# Variants of a Nanobody Against the Spo0A C-Terminal Domain-Containing Protein

The target is the sporulation initiation factor Spo0A C-terminal domain-containing protein from Erysipelotrichaceae.

Target sequence: MKFDGKYDKVIQEIAEEEGITVQDVRIYMEEAIEKAYSANNPSFMKMFGYKKPTIEEFIEIVTMNLQKSRS

Starting nanobody sequence: QVQLVESGGGLVQAGGSLRLSCAASGYTSSILLMGWFRQAPGKEREGVAAMILGGDETLYADSVKGRFTISRDKGKNTVYLQMDSLKPEDTATYYCAAVLWLGIPSDLYHWGQGTQVTVSS

Backbone model:
């Protein structure tokens, strides 16, 4: 997978803070992404290219949007 | 409901420094990332700096690299933007933004009300 392992630390810290397993964090994030994708919100689709992102793609893209300085 | 409160803006002479703070409250789930955007009159809002709160990864706009530093308090969802070597072109309203790990809504970012930074020559 693209970005495999890059966000493992991030996911682990969410799991510790929430008091659940890493697997549960991944399941819940996938469900949230699926719900947002299924709503067909134009802003969501524009950001992710009209495809459902993986967890890692989601984190990467929202982080990259904060990095960009172009109008 | 998530609330983000910015503070630390003000008027400063070119070459000076300011430190912005953003405290998050009212969130029902962990914050994935926090960051800063800015908007000057007549310009598009632009990203300035971001921090992924798990793992401490940081990112910066090219225009502020080496001058601005994003950081956080351990154990809290408070982030700071240390702004050094300020220039008149840094003049803008600075907005704190956050993304929750479970709140992946159509309106992705939660926004603060903004704090004004004015850099005089």
């Amino acid at each position: 997978m693209k970005f495999d392992g890059k966000y493992d630390k991030v996911i682990q810290e969410i799991a510790e803070e929430e008091g659940i397993t890493v697997q549960d964090v991944r399941i819940y994030m996938e469900e949230a992404i699926e719900k947002a994708y299924s709503a067909n919100n134009p802003s969501f689709m524009k950001m992710f290219g009209y495809k459902k992102p993986t967890i890692e793609e989601f984190i990467e893209i929202v982080t990259m949007n904060l990095q960009k300085s172009r109008s | 409901q998530v609330q983000l409160v910015e503070s630390g803006g003000g008027l400063v002479q070119a070459g000076g420094s300011l430190r912005l703070s953003c405290a998050a409250s009212g969130y029902t789930s962990s914050i994935l990332l926090m960051g800063w955007f800015r908007q000057a009159p007549g310009k598009e809002r632009e990203g300035v700096a971001a921090m992924i709160l798990g793992g401490d990864e940081t990112l910066y706009a090219d225009s502020v690299k080496g001058r601005f530093t994003i950081s956080r308090d351990k154990g809290k969802n408070t982030v700071y933007l240390q702004m050094d070597s300020l220039k008149p072109e840094d003049t803008a309203t600075y907005y704190c933004a956050a993304v929750l790990w479970l709140g992946i809504p159509s309106d992705l970012y939660h926004w603060g009300q903004g704090t004004q930074v004015t850099v005089s020559s």

Every structure and every effect described here is computed; no laboratory binding measurement enters into any of it.

## Ala50Phe and Trp101Met

Q: Tag the Ala50Phe, Trp101Met variant, with replacements in CDR2 and CDR3, with one of: better, worse, tie.

A: Worse, by prediction. In the starting design, the binder's Ala50 packs against target Leu66. Its Trp101 covers target Ile14, Glu18, Ile20, Val25, Tyr28 and Met29, and also hydrogen-bonds to Glu18. The model cannot place either new side chain reliably, so the new contacts cannot be read. Methionine lacks tryptophan's broad aromatic surface, which may contribute, but the two replacements are not separated. The starting design remains the best design so far.

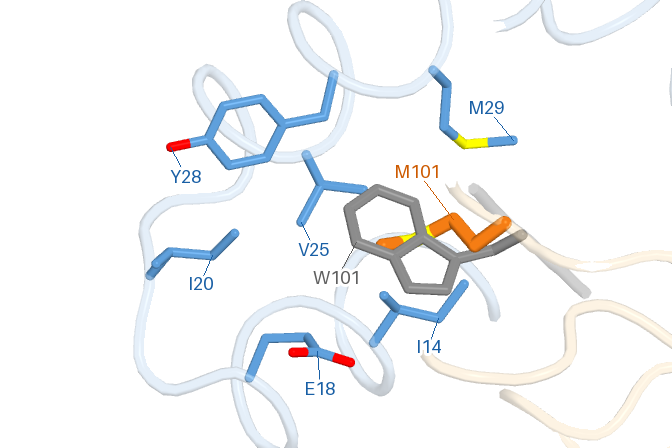
Close-up of Trp101Met near target Ile14, Glu18, Ile20, Val25, Tyr28 and Met29, with the old side chain gray, the new one orange and the target's residues blue. The close-ups each come from a single predicted structure, whose polar contacts are dashed; the text counts only contacts that most of the models share.

## Ser30Glu

Q: Describe the change in predicted affinity resulting from Ser30Glu, in CDR1.

A: Predicted affinity holds steady. The binder's Ser30 hydrogen-bonds to target Glu17 and Glu18, with a further bond from its backbone to Glu18. Glu30 keeps no steady contact with the target, plausibly because its negative charge is repelled by those two acids. Hydrogen bonds from binder Trp101 and Tyr109 disappear as well. Since the ranking barely moves, the lost bonds may be worth little in the prediction. The replacement is not carried forward.

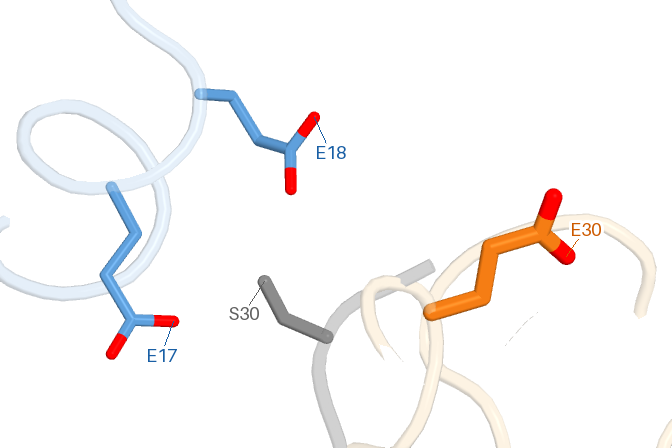
Close-up of Ser30Glu near target Glu17 and Glu18.

## Glu57Arg and Ser106Pro

Q: I wonder if you could help me understand the effect of Glu57Arg, Ser106Pro on how well the binder recognises the target.

A: Predicted recognition looks essentially the same. In CDR2, the binder's Glu57 lightly touches target Lys6 and Tyr7; Arg57 instead brings a second positive charge close to Lys6, which is probably unfavorable. In CDR3, Ser106 grazes target Asn41 and Ser43, while Pro106 grazes Asn41 and Phe44. The pair cannot show what either replacement does alone, and the starting design still stands as the best.

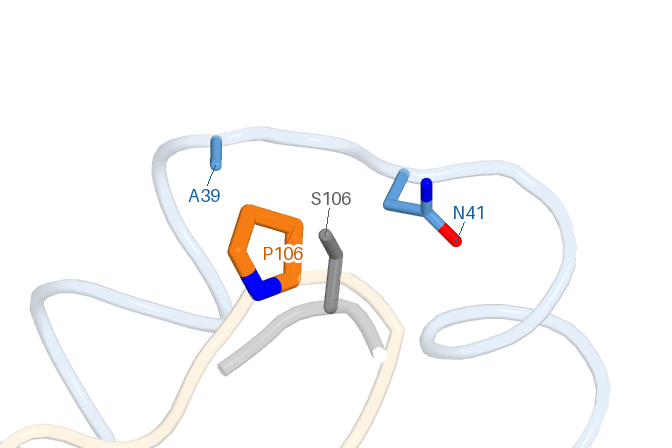
Close-up of Ser106Pro near target Ala39 and Asn41.

## Ser106Pro

Q: Is Ser106Pro, in CDR3, likely to make the binder stickier toward the target?

A: Yes, it is predicted to be stickier. Pro106 touches target Asn41 and Ser43 as lightly as Ser106 did, so the gain does not come from its own contacts. Nearby, the binder's Pro105 now packs on target Met47 and Phe48, and Ser30 packs on Glu18. Proline is more rigid than serine, which may help hold the loop in place. Because this replacement succeeds alone, Glu57Arg probably cancelled its benefit in the previous pair. Ser106Pro is carried forward.

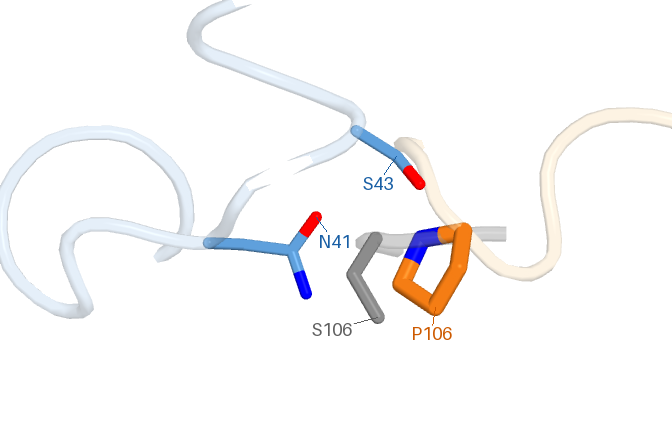
Close-up of Ser106Pro near target Asn41 and Ser43.

## Pro105Leu and Leu108Trp

Q: Is binding to the target preserved, improved, or reduced following Pro105Leu, Leu108Trp, both in CDR3?

A: Reduced, according to the prediction. The binder's Pro105 packs on target Ser43, Phe44, Met47 and Phe48, whereas Leu105 reaches only Ala36. Leu108 sits against target Met47 and Val62, and Trp108 keeps only Met47. Tryptophan is much larger than leucine and may not fit the same space, though the two replacements cannot be judged separately. The best design so far keeps Pro105 and Leu108.

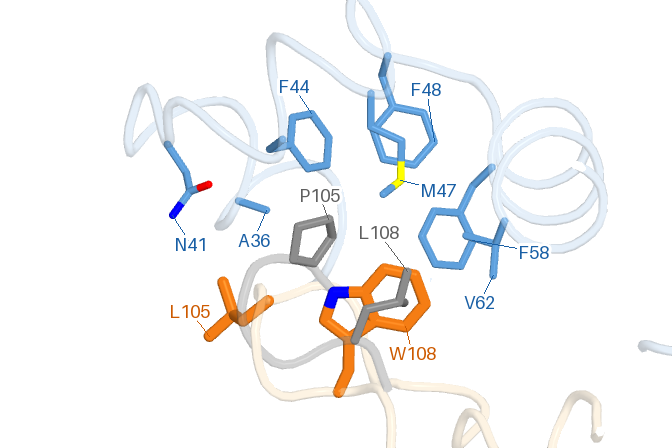
Close-up of Pro105Leu and Leu108Trp near target Ala36, Asn41, Phe44, Met47, Phe48, Phe58 and Val62.

## Ile52Tyr

Q: Would Ile52Tyr, in CDR2, be considered an affinity-maturing change?

A: No, it is predicted to erode affinity. The binder's Ile52 packs on target Tyr7, Val10 and Thr63. Tyr52 keeps all three, adds Ile59 and forms a hydrogen bond to Thr63, so its own contacts look richer. Elsewhere, Ser30 loses its packing on target Ile14 and its hydrogen bonds to Glu17 and, through the backbone, Glu18. The larger, more polar side chain may disturb its surroundings, but the contacts do not settle the matter. Ile52 stays.

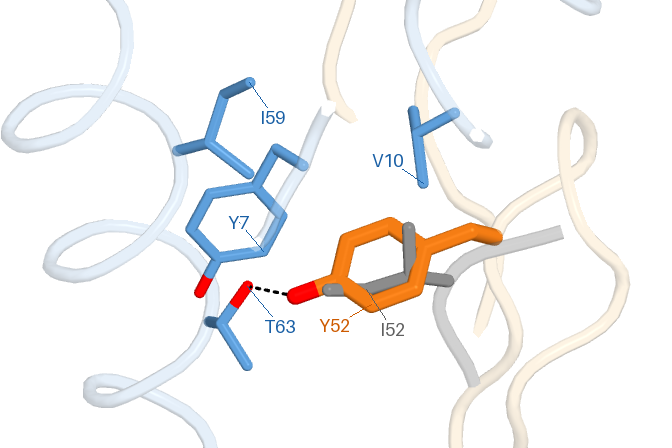
Close-up of Ile52Tyr near target Tyr7, Val10, Ile59 and Thr63.

## Gly54Ala and Leu59Tyr

Q: Tag the Gly54Ala, Leu59Tyr variant, with both replacements in CDR2, with one of: better, worse, tie.

A: Better, by prediction. The binder's Gly54 only grazes target Val10 and Glu13, while Ala54 packs on both. Leu59 packs on target Thr63, and Tyr59 adds Gln67. Backbone hydrogen bonds also appear between binder Gly47 and target Lys68, and between binder Val48 and target Leu66, even as Ser30 loses several contacts. The extra side-chain surface at both positions is a likely help, but the credit is shared. Both replacements join Ser106Pro in the best design so far.

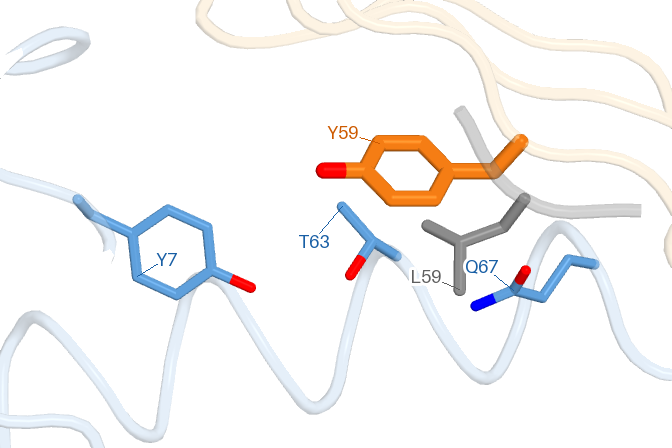
Close-up of Leu59Tyr near target Tyr7, Thr63 and Gln67.

## Ile52Tyr, Now Beside Ala54 and Tyr59

Q: Describe the change in predicted affinity resulting from Ile52Tyr in this updated design.

A: Predicted affinity falls. Tyr52 again gains target Ile59 and a hydrogen bond to Thr63, and keeps Val10, but it loses Tyr7. Two CDR1 contacts vanish too: binder Leu32 on target Phe58, and binder Leu33 on Val62. As before, the added bulk may cost more in neighboring packing than the new hydrogen bond returns. Ile52 is retained.

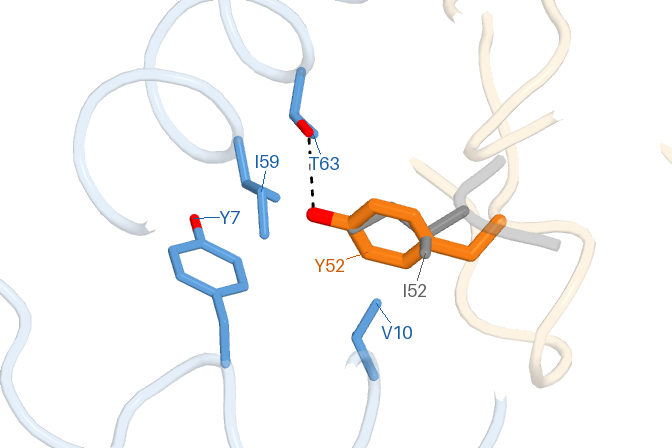
Close-up of Ile52Tyr near target Tyr7, Val10, Ile59 and Thr63.

## Tyr109Ala

Q: I wonder if you could help me understand the effect of Tyr109Ala, in CDR3, on how well the binder recognises the target.

A: Predicted recognition suffers badly. The binder's Tyr109 packs on target Met47 and hydrogen-bonds to Asn65; Ala109 has no steady contact with the target. Backbone hydrogen bonds from binder Gly47, Ala49 and Ala61 to target Lys68, Leu66 and Gln67 are lost as well. Alanine is probably too small to fill the space left by the aromatic ring. The best design so far is unchanged.

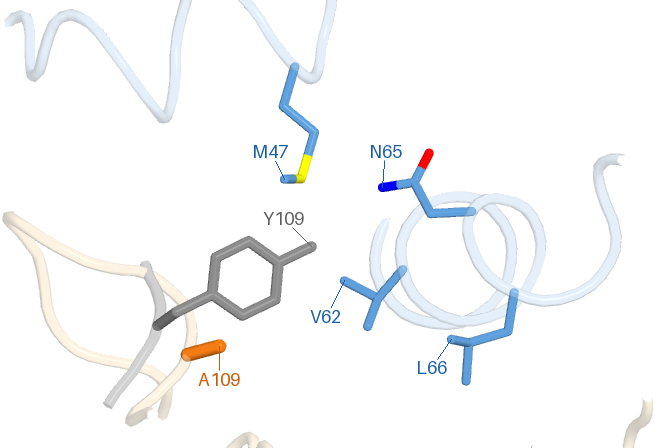
Close-up of Tyr109Ala near target Met47, Val62, Asn65 and Leu66.

## Leu108Tyr

Q: Is Leu108Tyr, in CDR3, likely to make the binder stickier toward the target?

A: No, it is predicted to be far less sticky. The binder's Leu108 packs on target Met47, Phe58 and Val62. Tyr108 keeps the first two but loses Val62, while CDR1 gives up Leu32's contact with Phe58 and Leu33's with Leu66. Ser30 regains hydrogen bonds to target Glu17 and Glu18, without rescuing the result. A larger side chain with a polar hydroxyl probably suits this greasy site poorly. Leu108 stays.

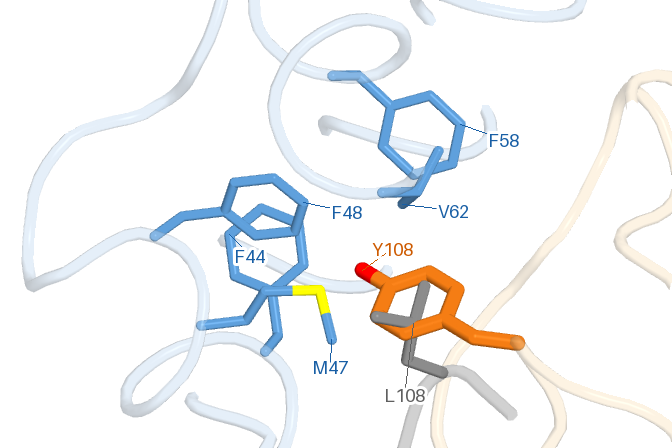
Close-up of Leu108Tyr near target Phe44, Met47, Phe48, Phe58 and Val62.

## Leu32Phe, Ile104Leu and Pro105Ala

Q: Is binding to the target preserved, improved, or reduced following Leu32Phe, Ile104Leu, Pro105Ala, the first in CDR1 and the others in CDR3?

A: Strongly reduced, in the prediction. Phe32 reaches more of the target than Leu32 did, adding Ile14, Ile59 and Val62 to Phe58. Leu104, however, keeps only Phe58, where Ile104 also packed on Ala32, Ile33 and Ala36. Ala105 loses Pro105's light touch on Ala36. The shrunken contact at position 104 may matter, but three replacements arrive together and none can be singled out. None is kept.

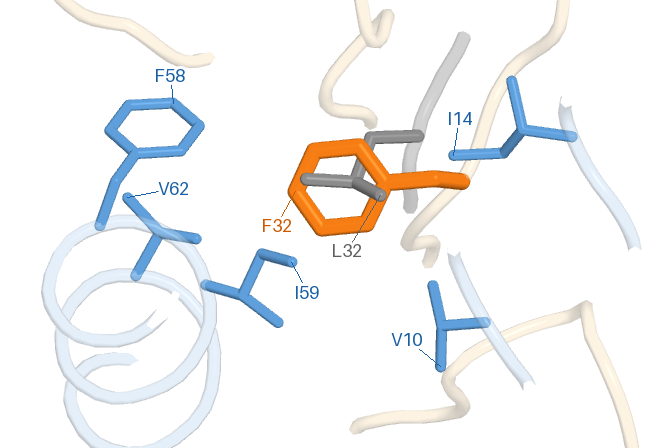
Close-up of Leu32Phe near target Val10, Ile14, Phe58, Ile59 and Val62.

## Leu100Met

Q: Would Leu100Met, in CDR3, be considered an affinity-maturing change?

A: No, predicted affinity stays flat. The binder's Leu100 only grazes target Phe58, and Met100 does the same. Both side chains are hydrophobic and similar in size, so a small effect is unsurprising at the rim of the contact. Leu100 remains in the best design so far.

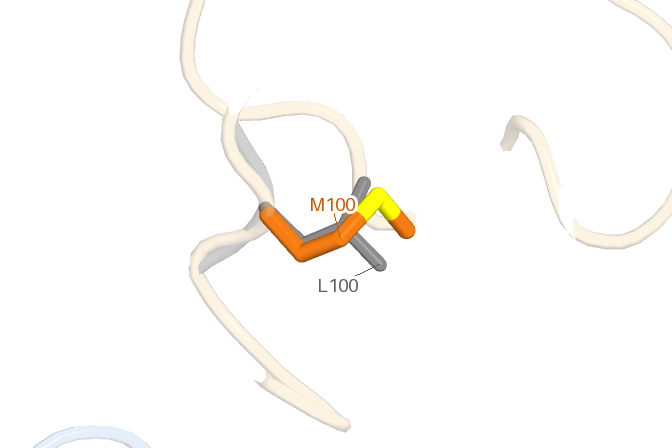
Close-up of Leu100Met, with no target residue close enough to be drawn.

## Ser29Arg

Q: Tag the Ser29Arg variant, changed in CDR1, with one of: better, worse, tie.

A: Tie, by prediction. The binder's Ser29 lightly touches target Glu18. Arg29 forms a salt bridge with Glu18 and a hydrogen bond to the backbone of Glu17, a clear gain in contacts that brings no gain in rank. Charged groups must shed water to pair, which may offset what the new bonds provide. Ser29 stays.

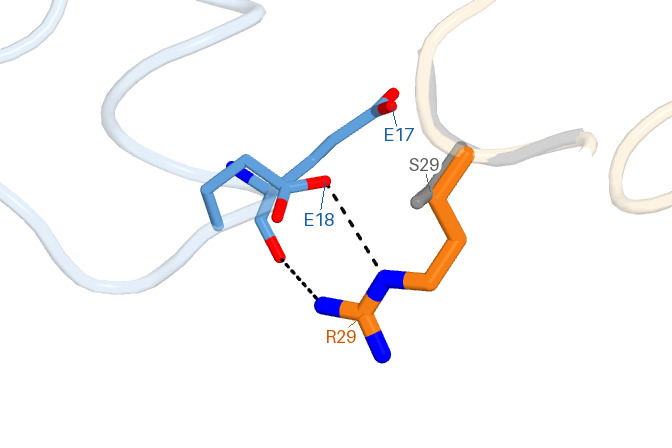
Close-up of Ser29Arg near target Glu17 and Glu18.

## Ile52Tyr and Gly103Asp

Q: Describe the change in predicted affinity resulting from Ile52Tyr, Gly103Asp, in CDR2 and CDR3.

A: Predicted affinity holds steady. Tyr52 repeats its earlier pattern, gaining target Ile59 and a hydrogen bond to Thr63 while losing Tyr7. Asp103 gives up Gly103's faint touch on target Ala32. Elsewhere, binder Ala54 gains Ile14 and Leu102 gains Tyr28, but Leu32 loses Phe58 and Leu33 loses Val62. The contacts do not explain why this pair ties when Ile52Tyr alone fell. Neither replacement is adopted.

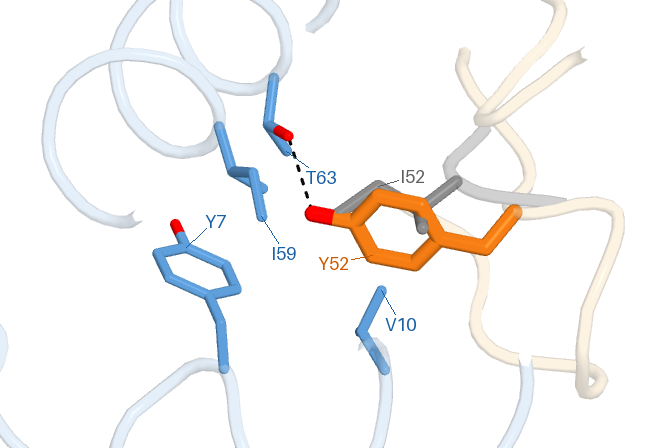
Close-up of Ile52Tyr near target Tyr7, Val10, Ile59 and Thr63.

## Leu32His, Ile52Pro and Tyr59Phe

Q: I wonder if you could help me understand the effect of Leu32His, Ile52Pro, Tyr59Phe, one replacement in CDR1 and two in CDR2, on how well the binder recognises the target.

A: Predicted recognition suffers severely. Before the change, binder Leu32 packs on target Phe58, Ile52 on Tyr7, Val10 and Thr63, and Tyr59 on Thr63 and Gln67. None of the three new side chains is placed reliably, so their contacts are unknown. Putting polar histidine where leucine met a phenylalanine is a plausible part of the problem, but the blame cannot be divided. All three original residues remain.

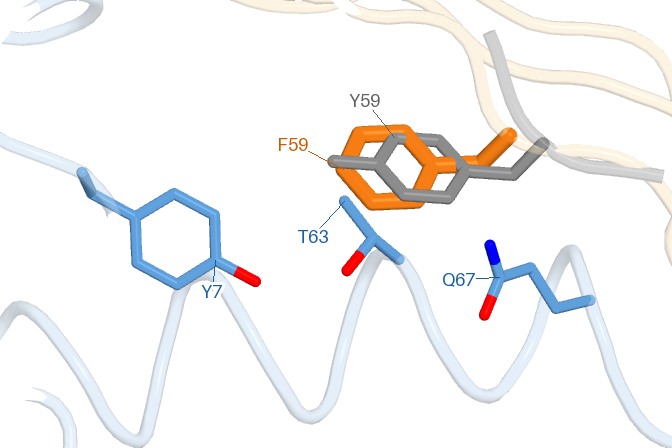
Close-up of Tyr59Phe near target Tyr7, Thr63 and Gln67.

## Gly55Asp, Asp107Ser and Tyr109Phe

Q: Is Gly55Asp, Asp107Ser, Tyr109Phe, with one replacement in CDR2 and two in CDR3, likely to make the binder stickier toward the target?

A: Yes, it is predicted to be stickier. Phe109 keeps the packing on target Met47 but drops Tyr109's hydrogen bond to Asn65. Asp55 loses Gly55's backbone hydrogen bond to target Glu13 and lightly touches Lys9 and Val10. Ser107 grazes target Asn41 just as Asp107 did. Asp55's negative charge near Lys9 may help, but the listed contacts do not show a clear source of the gain, and the three share the credit. All are carried forward.

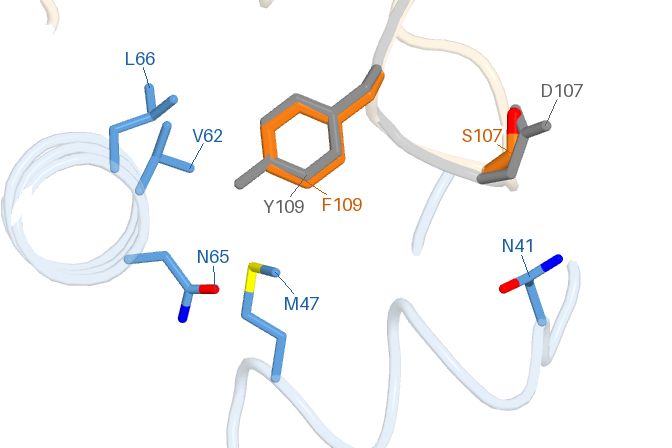
Close-up of Tyr109Phe and Asp107Ser near target Asn41, Met47, Val62, Asn65 and Leu66.

## Ile52Tyr and Ser107Asp

Q: Is binding to the target preserved, improved, or reduced following Ile52Tyr, Ser107Asp, in CDR2 and CDR3?

A: Strongly reduced, in the prediction. Tyr52 gains target Tyr7, Ile59 and a hydrogen bond to Thr63, but loses Val10. Asp107, a return to the earlier residue, touches Asn41 as faintly as Ser107. The CDR1 contacts of binder Leu32 with target Phe58 and Leu33 with Val62 disappear again, which may reflect crowding by the larger Tyr52. How much each replacement contributes remains open, and neither is kept.

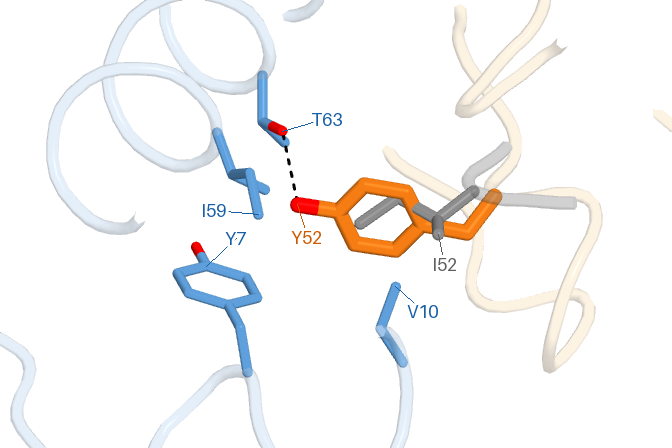
Close-up of Ile52Tyr near target Tyr7, Val10, Ile59 and Thr63.

## The Overall Best Design

The overall best design carries Ser106Pro, Gly54Ala, Leu59Tyr, Gly55Asp, Asp107Ser and Tyr109Phe. It is predicted to bind far better than the starting design.

Final nanobody sequence: QVQLVESGGGLVQAGGSLRLSCAASGYTSSILLMGWFRQAPGKEREGVAAMILADDETYYADSVKGRFTISRDKGKNTVYLQMDSLKPEDTATYYCAAVLWLGIPPSLFHWGQGTQVTVSS

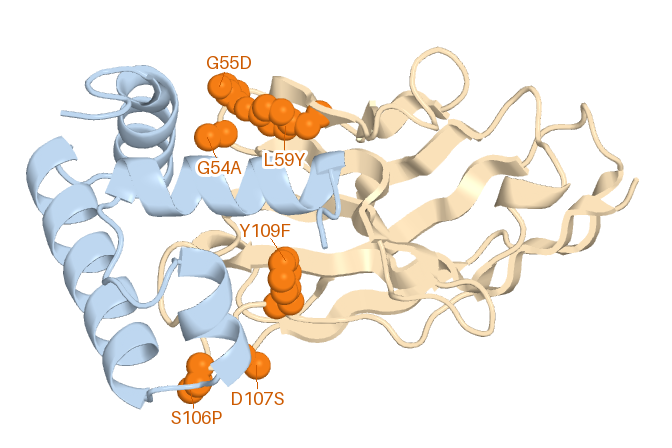
The whole final complex, with the target pale blue, the binder pale orange, and the side chains that differ from the start shown as orange spheres.

## What This Target Wants From a Binder

The predictions favor a hydrophobic binder surface centered on CDR3. Position 108 needs a compact aliphatic side chain: leucine packs among target Phe44, Met47, Phe48, Phe58 and Val62, tyrosine alone is far worse, and tryptophan appears only in a losing pair. Position 109 needs bulk against Met47. Alanine fails badly there, while phenylalanine belongs to a winning trio, so the ring seems to matter more than the hydroxyl.

At position 52, isoleucine is the safest choice. Tyrosine loses twice alone and never improves a design, despite its hydrogen bond to Thr63. Leu32, Trp101 and Ile104 also contribute hydrophobic contacts. Their replacements coincide with losses, but always in company, so their individual importance is less certain.

Proline at 106 helps by itself. Alanine at 54 and tyrosine at 59 help as a pair. Near target Glu17 and Glu18, neither a negative nor a positive charge changes the ranking, so that edge offers little. Arginine at 57, close to Lys6, is best avoided. Above all, the predictions favor preserving well-packed hydrophobic contacts over adding a polar bond at their expense.